The starting design was a 68-residue helical minibinder that sat with its second, third and fourth helices against a Toll/interleukin-1 receptor domain-containing protein from Chloroflexota. All the structures and binding effects described here, however plausible, were computed rather than measured.

Target sequence: MQNQSRKDDTTQFASIEQKRIALRRALYEKPHDPNLLKARDELISKEALQAAAQKGIFISYSRCDELFAFELAIRLNDYGIQTWLDSIHVREQQDWYEEVTRALNRAGLMLAVFSPEALEDRDVTNEWARFMASGKLLIPIIHRACDLKGLNSWIAPIDFTRRLDIGIQQLRLMLEVDAEV

Starting binder sequence: MSEELREYLARNGEANPEFDRAFRRYQEAKTRRERFRAKRELFRLYKEAGEENKRYYRALLRYFRERR

Predicted complex (target, then binder):
Amino acid sequence: MQNQSRKDDTTQFASIEQKRIALRRALYEKPHDPNLLKARDELISKEALQAAAQKGIFISYSRCDELFAFELAIRLNDYGIQTWLDSIHVREQQDWYEEVTRALNRAGLMLAVFSPEALEDRDVTNEWARFMASGKLLIPIIHRACDLKGLNSWIAPIDFTRRLDIGIQQLRLMLEVDAEV
Amino acid sequence: MSEELREYLARNGEANPEFDRAFRRYQEAKTRRERFRAKRELFRLYKEAGEENKRYYRALLRYFRERR
């Protein structure tokens, strides 16, 4: 195969962030284009993911997924991975609301908990869309099997439908690649 | 506590009454505020727990997650 296809637009952008934004826009218009999907996969690196995670990790979930999201948070904590765990629907507590809002605004990475119920929750899915629209990274976490057509995330979903431990190991490997000291 | 749950947990670590009470408050919460407070307390207790208690808590959470 000739190497000329690798000189396509994705490798010539000024910065990785600008390339990511341009690719996300192009994938919005052509979500199944194999060249765009390959360019997306090649652009995301562990360093970029770790940098996003260092800004903060936010777990977004619908009410139906709350216990799973809690279990996810404590298991990540066991590996030293701190997360903010909350949903868009928890806004009744004044002294806590500002803390959560600041955490969401600072976060660079969102773990979005996917389920049939979550995909039908407009407040939750709007939160996910706004997070990605700001140029931040989102990992779909598949708690229960659901229709992924139209999924517009940067990173391929992680399957948690069978065993939580397997999904945790995948997340750990993605997030724990150490920078050299 | 059901016999099934008791047998399940007996394979997994050491019980902690403070966590059991916080988990009951979480399950029985009638408002979002009560549920959130219980959830934050569960997380705090988990972080402060020794490994035997953590194994028990993980088993308890897994049991209820799998019955949903």
């Amino acid at each position: 195969m000739q190497n000329q296809s690798r000189k396509d637009d994705t490798t010539q952008f000024a910065s990785i962030e600008q390339k990511r934004i341009a690719l996300r826009r192009a994938l919005y218009e052509k979500p199944h284009d194999p060249n765009l999907l390959k360019a997306r996969d090649e652009l995301i690196s562990k360093e970029a993911l770790q940098a996003a995670a260092q800004k903060g990790i936010f777990i977004s979930y619908s009410r139906c997924d709350e216990l799973f999201a809690f279990e996810l948070a404590i298991r990540l904590n066991d590996y030293g991975i701190q997360t903010w765990l909350d949903s868009i629907h928890v806004r009744e507590q004044q002294d806590w609301y500002e803390e959560v809002t600041r955490a969401l605004n600072r976060a660079g990475l969102m773990l979005a908990v996917f389920s049939p119920e979550a995909l039908e929750d407009r407040d939750v899915t709007n939160e996910w869309a706004r997070f990605m629209a700001s140029g931040k990274l989102l990992i779909p976490i598949i708690h229960r099997a659901c229709d992924l057509k139209g999924l517009n995330s940067w990173i391929a979903p992680i399957d948690f439908t069978r065993r939580l431990d397997i999904g945790i190991q995948q997340l750990r490997l993605m997030l724990e690649v150490d920078a050299e000291v | 506590m059901s016999e099934e749950l008791r047998e399940y947990l007996a394979r997994n670590g050491e019980a902690n009454p403070e966590f059991d009470r916080a988990f009951r408050r979480y399950q029985e919460a009638k408002t979002r505020r009560e549920r959130f407070r219980a959830k934050r307390e569960l997380f705090r207790l988990y972080k402060e727990a020794g490994e035997e208690n953590k194994r028990y808590y993980r088993a308890l959470l897994r049991y209820f997650r799998e019955r949903r």

In the middle of the interface, binder L42, F43 and L61 gathered around target F70. On one side, binder Y26, R35 and K39 converged on target E66, while the beginning of helix 3 met the target loop around E92. On the other, binder Y46, K54 and R58 surrounded target D78.

The first trial, L61I in binder helix 4, was predicted to improve binding. Leucine had rested against target F70, and isoleucine kept that contact while also reaching E71. Branching closer to the backbone probably fitted this stretch of target helix better. Although binder R32 now approached the similarly charged target R63, the variant became the current lead.

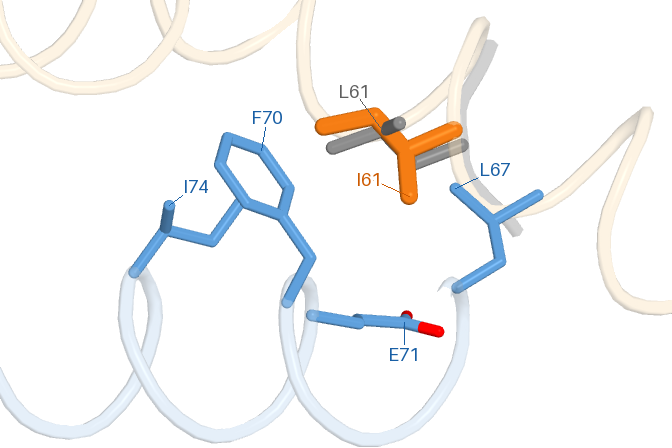
L61I beside target L67, F70, E71 and I74, with the old side chain gray, the new one orange and target residues blue. Each close-up shows one of several predicted models, with close polar atoms joined by dashes; only those that persist from model to model count as bonds in the text.

Trial 2 made the replacement R35K in helix 3 and was inferior to the current lead by the score. Lysine preserved the salt bridge to target E66 but lost arginine's packing against it, and the bridge from binder R40 to target E99 also disappeared. The broad guanidinium group apparently offered more than charge.

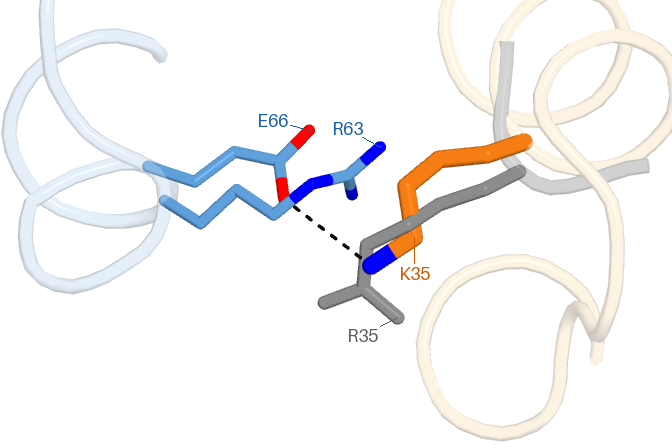
R35K with target R63 and E66.

In trial 3, F23Y+F36L was expected to be a much weaker binder. In helix 2, tyrosine only grazed target L67, which phenylalanine had leaned against. In helix 3, the smaller leucine retained target D86 and W96 but lost V90. Both replacements thinned the nonpolar packing, so either could have been responsible.

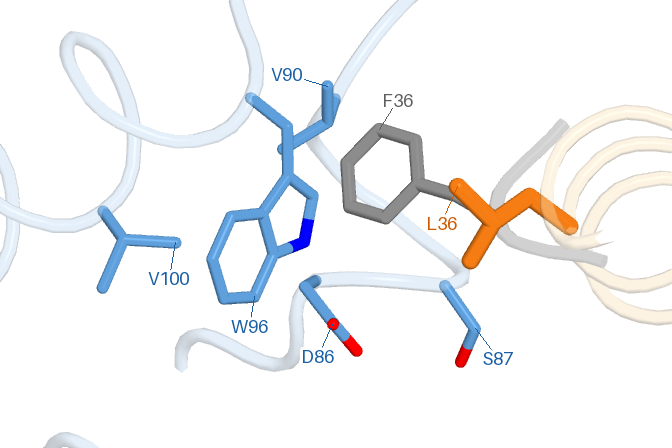
F36L with target D86, S87, V90, W96 and V100.

For K54M in helix 4, trial 4, the predicted effect was strongly negative. Lysine had formed a salt bridge with target D78, and with methionine the binder could not be placed reliably. Methionine is similarly long but neutral, suggesting that the charge mattered.

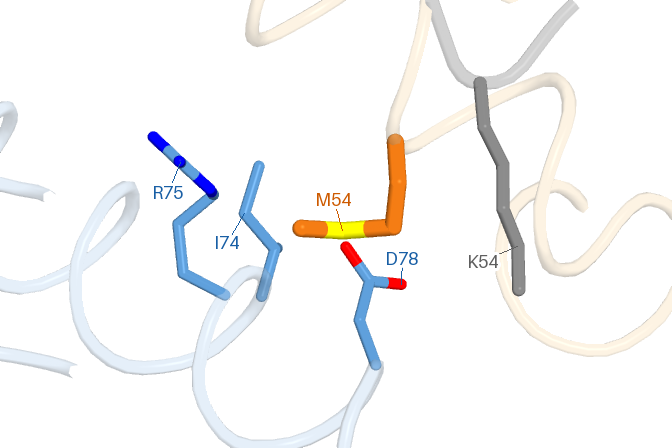
K54M overlaid on the earlier design's pose, with target I74, R75 and D78.

Trial 5, F23A, was predicted to bind far more weakly. The phenyl ring had covered target L67, and cutting it back to a methyl group left the binding mode uncertain. That hydrophobic contact may have helped seat helix 2.

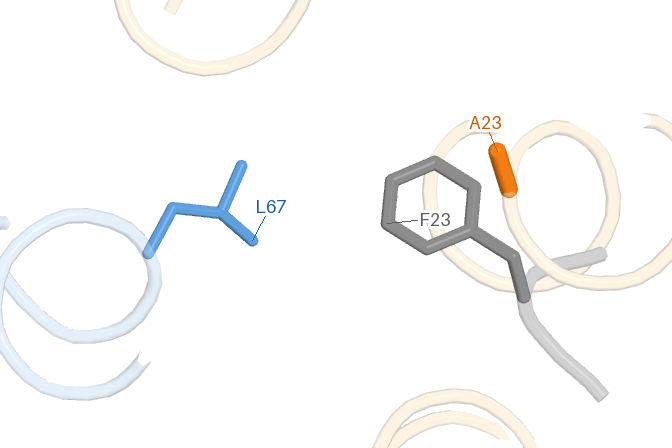
F23A with target L67.

Trial 6 combined Y46K+K47Y in helix 3 and was far inferior by the score. Binder Y46 had lain against target I74 and D78 and hydrogen-bonded to the latter, whereas K47 had only brushed target N77 and Q82. No dependable arrangement emerged for the variant. Losing the tyrosine's contacts seemed the likelier cause, though this trial could not separate the two replacements.

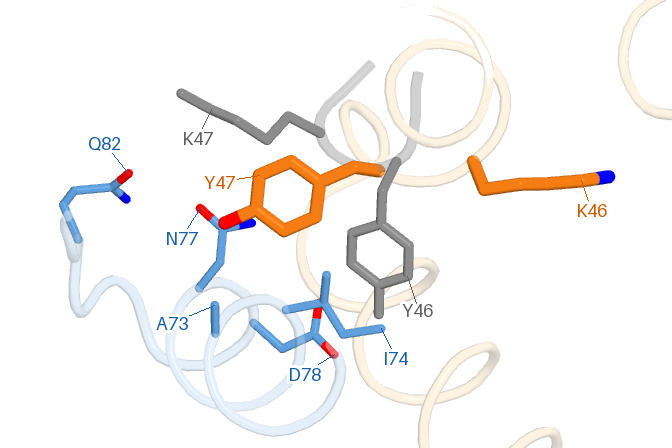
Y46K+K47Y superimposed on the earlier design's pose, with target A73, I74, N77, D78 and Q82.

Y46F alone, in trial 7, was predicted to impair binding severely. Phenylalanine retained the ring that had met target I74 but lacked the hydroxyl that had bonded to D78, and the complex became poorly defined. So small a chemical difference pointed to that hydrogen bond as an anchor.

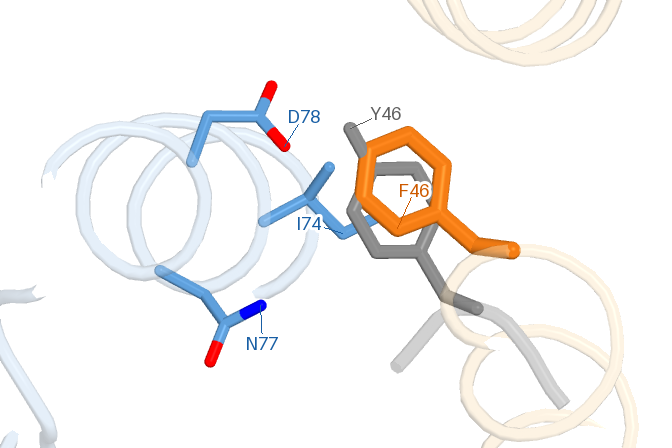
Y46F with target I74, N77 and D78.

Trial 8 introduced R58M in helix 4, with a large negative predicted effect. Arginine had paired with target D78 while lying against the positively charged R75. Methionine removed that potential repulsion and contacted target E71, I74 and R75, but gave up the salt bridge. The ion pair was apparently worth more than the added packing.

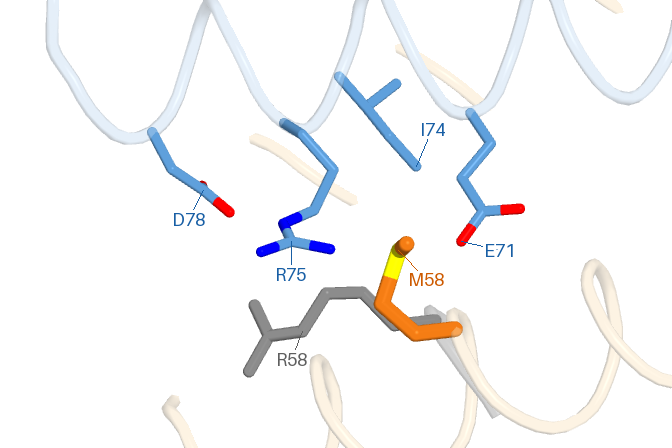
R58M with target E71, I74, R75 and D78.

With I61V in trial 9, the binder was predicted to bind more weakly. Valine still touched target F70 but no longer reached E71. Since it branches just as isoleucine does, the fit here probably depended on length as well as shape.

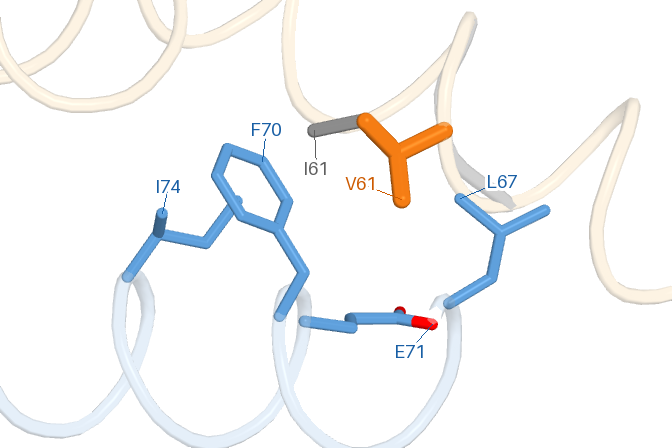
I61V with target L67, F70, E71 and I74.

Trial 10, F43I+Y46Q, was expected to give a far weaker binder. Binder F43 had spread across target F70, A73, I74 and N77, one helical turn from where Y46 met target I74 and D78. Without either ring, the binder had no trustworthy placement. Lost aromatic surface was a plausible reason, but the cost of F43I itself remained unknown.

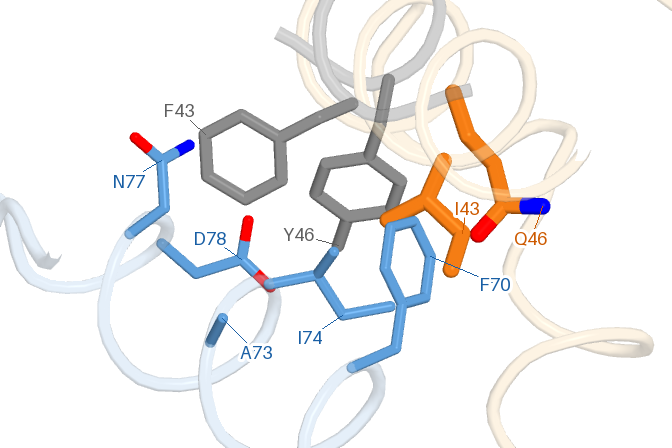
F43I+Y46Q laid over the earlier design's pose, with target F70, A73, I74, N77 and D78.

In trial 11, R58K was predicted to impair binding. Like arginine, lysine bridged to target D78 and lay against R75, and binder R40 even gained contact with target W96. The contacts therefore did not explain the decline. It was smaller than with methionine, however, consistent with positive charge supplying part of what this position needed.

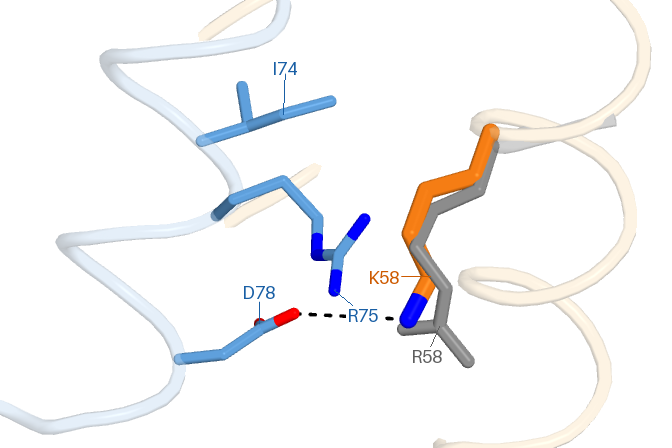
R58K with target I74, R75 and D78.

The pair A22V+I61A, trial 12, was greatly inferior by the score. Binder A22 in helix 2 had made no lasting target contact, while I61 had sat against target F70 and E71. The variant's position on the target was unresolved. Alanine may have left a hollow at the interface, though valine could also have disturbed the binder's own packing.

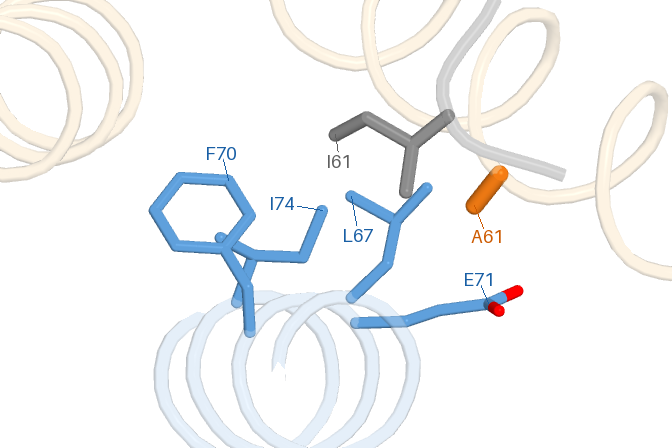
I61A mapped onto the earlier design's pose, with target L67, F70, E71 and I74.

Trial 13 brought R33K+R65E, and the predicted effect was positive. In helix 3, R33 had bridged to target D95 and touched W96, whereas lysine lay against Q93. In helix 4, glutamate kept R65's contacts with target L67 and F68 and accepted a hydrogen bond from H143, although the salt bridge to E71 became a meeting of like charges. Elsewhere, binder K39 gained contact with target F70, and binder R62 with target E71. These gains may have outweighed the lost ion pairs, but neither replacement could be credited alone. Both joined L61I in the current lead.

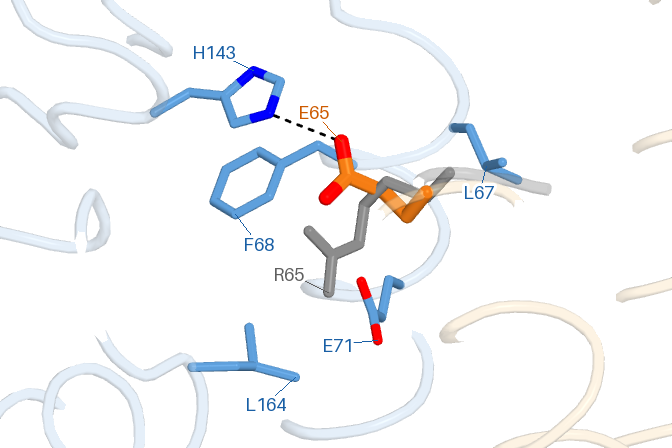
R65E with target L67, F68, E71, H143 and L164.

Against that lead, K54Q in trial 14 was predicted to bind much more weakly. Glutamine can hydrogen-bond but cannot reproduce lysine's salt bridge to target D78, and no convincing complex was obtained. With polar and nonpolar neutral residues faring alike, the positive charge looked important.

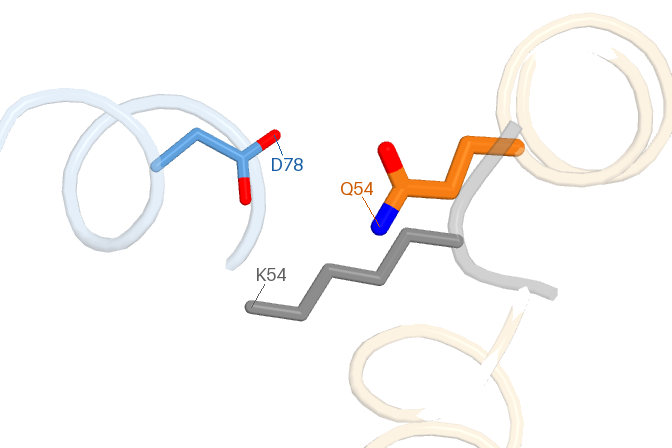
K54Q with target D78.

Trial 15, R32H+Y46W, had a strongly negative predicted effect. Binder R32, early in helix 3, had paired with target E92, and Y46 had held its usual place on target I74 and D78. The variant could not be positioned with any certainty. Histidine is shorter than arginine and mostly neutral, while tryptophan is bulkier than tyrosine and places its hydrogen-bond donor differently, so either might have done the damage.

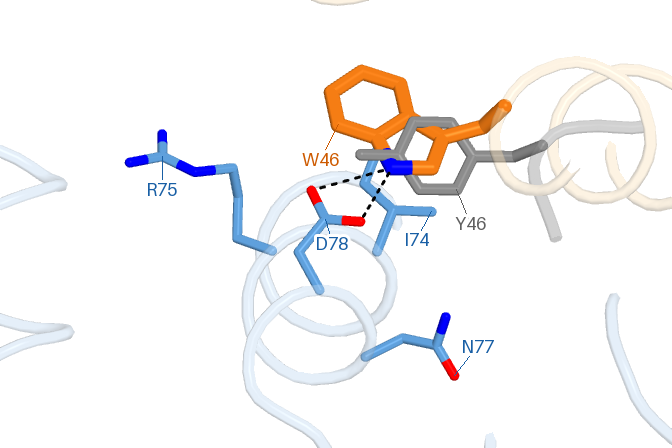
Y46W with target I74, R75, N77 and D78.

In trial 16, the variant with K39L in helix 3 was predicted to bind more tightly. Leucine surrendered lysine's hydrogen bond to target Y61 and salt bridge to E66, but stayed against E66 and F70 and added S87. Binder F23, R32 and K33 gained contacts with target L67, W96 and E92, respectively, while binder F36 lost target V90 and binder F43 lost target A73. Beside the ring of target F70, leucine was perhaps cheaper to bury than a charged amine, particularly with binder R35 still pairing with target E66. The replacement was kept.

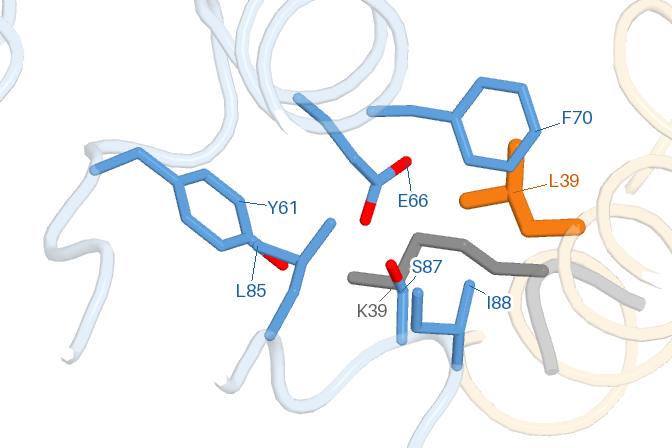
K39L with target Y61, E66, F70, L85, S87 and I88.

The best design overall carried R33K+K39L+L61I+R65E and was expected to be a far stronger binder than the starting design, with a confidently modelled interface.

Final binder sequence: MSEELREYLARNGEANPEFDRAFRRYQEAKTRKERFRALRELFRLYKEAGEENKRYYRALIRYFEERR

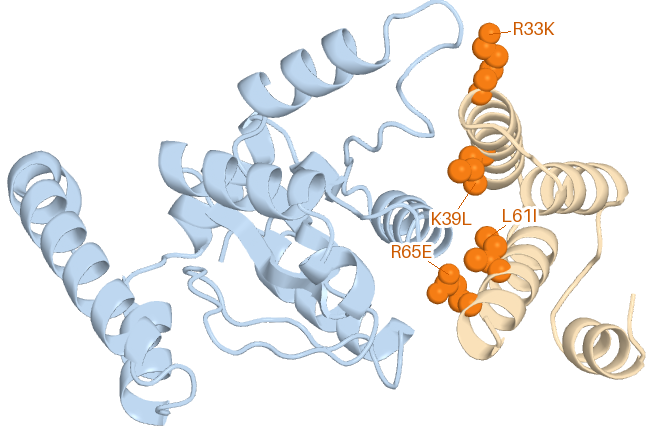
The whole final complex, with the target pale blue, the binder pale orange and side chains that differ from the start as orange spheres.

For this target, the predictions favored a hydrophobic center with well-placed polar groups on its flanks. Binder F23, L39, L42, F43 and I61 covered the target patch formed by L67, F70 and I74. Binder position 23 preferred phenylalanine to alanine, 39 preferred leucine to lysine, and 61 preferred isoleucine to both leucine and valine. Target D78 was best served by the hydroxyl of binder Y46 and the positive charges of K54 and R58. Target E66 took a hydrogen bond from binder Y26 and a salt bridge from R35. Binder K33 and E65 were supported only as a pair. The predictions argued against shrinking the nonpolar side chains at 23 and 61, against treating lysine as equivalent to arginine at 35 or 58, and especially against removing the hydroxyl or either charge facing target D78.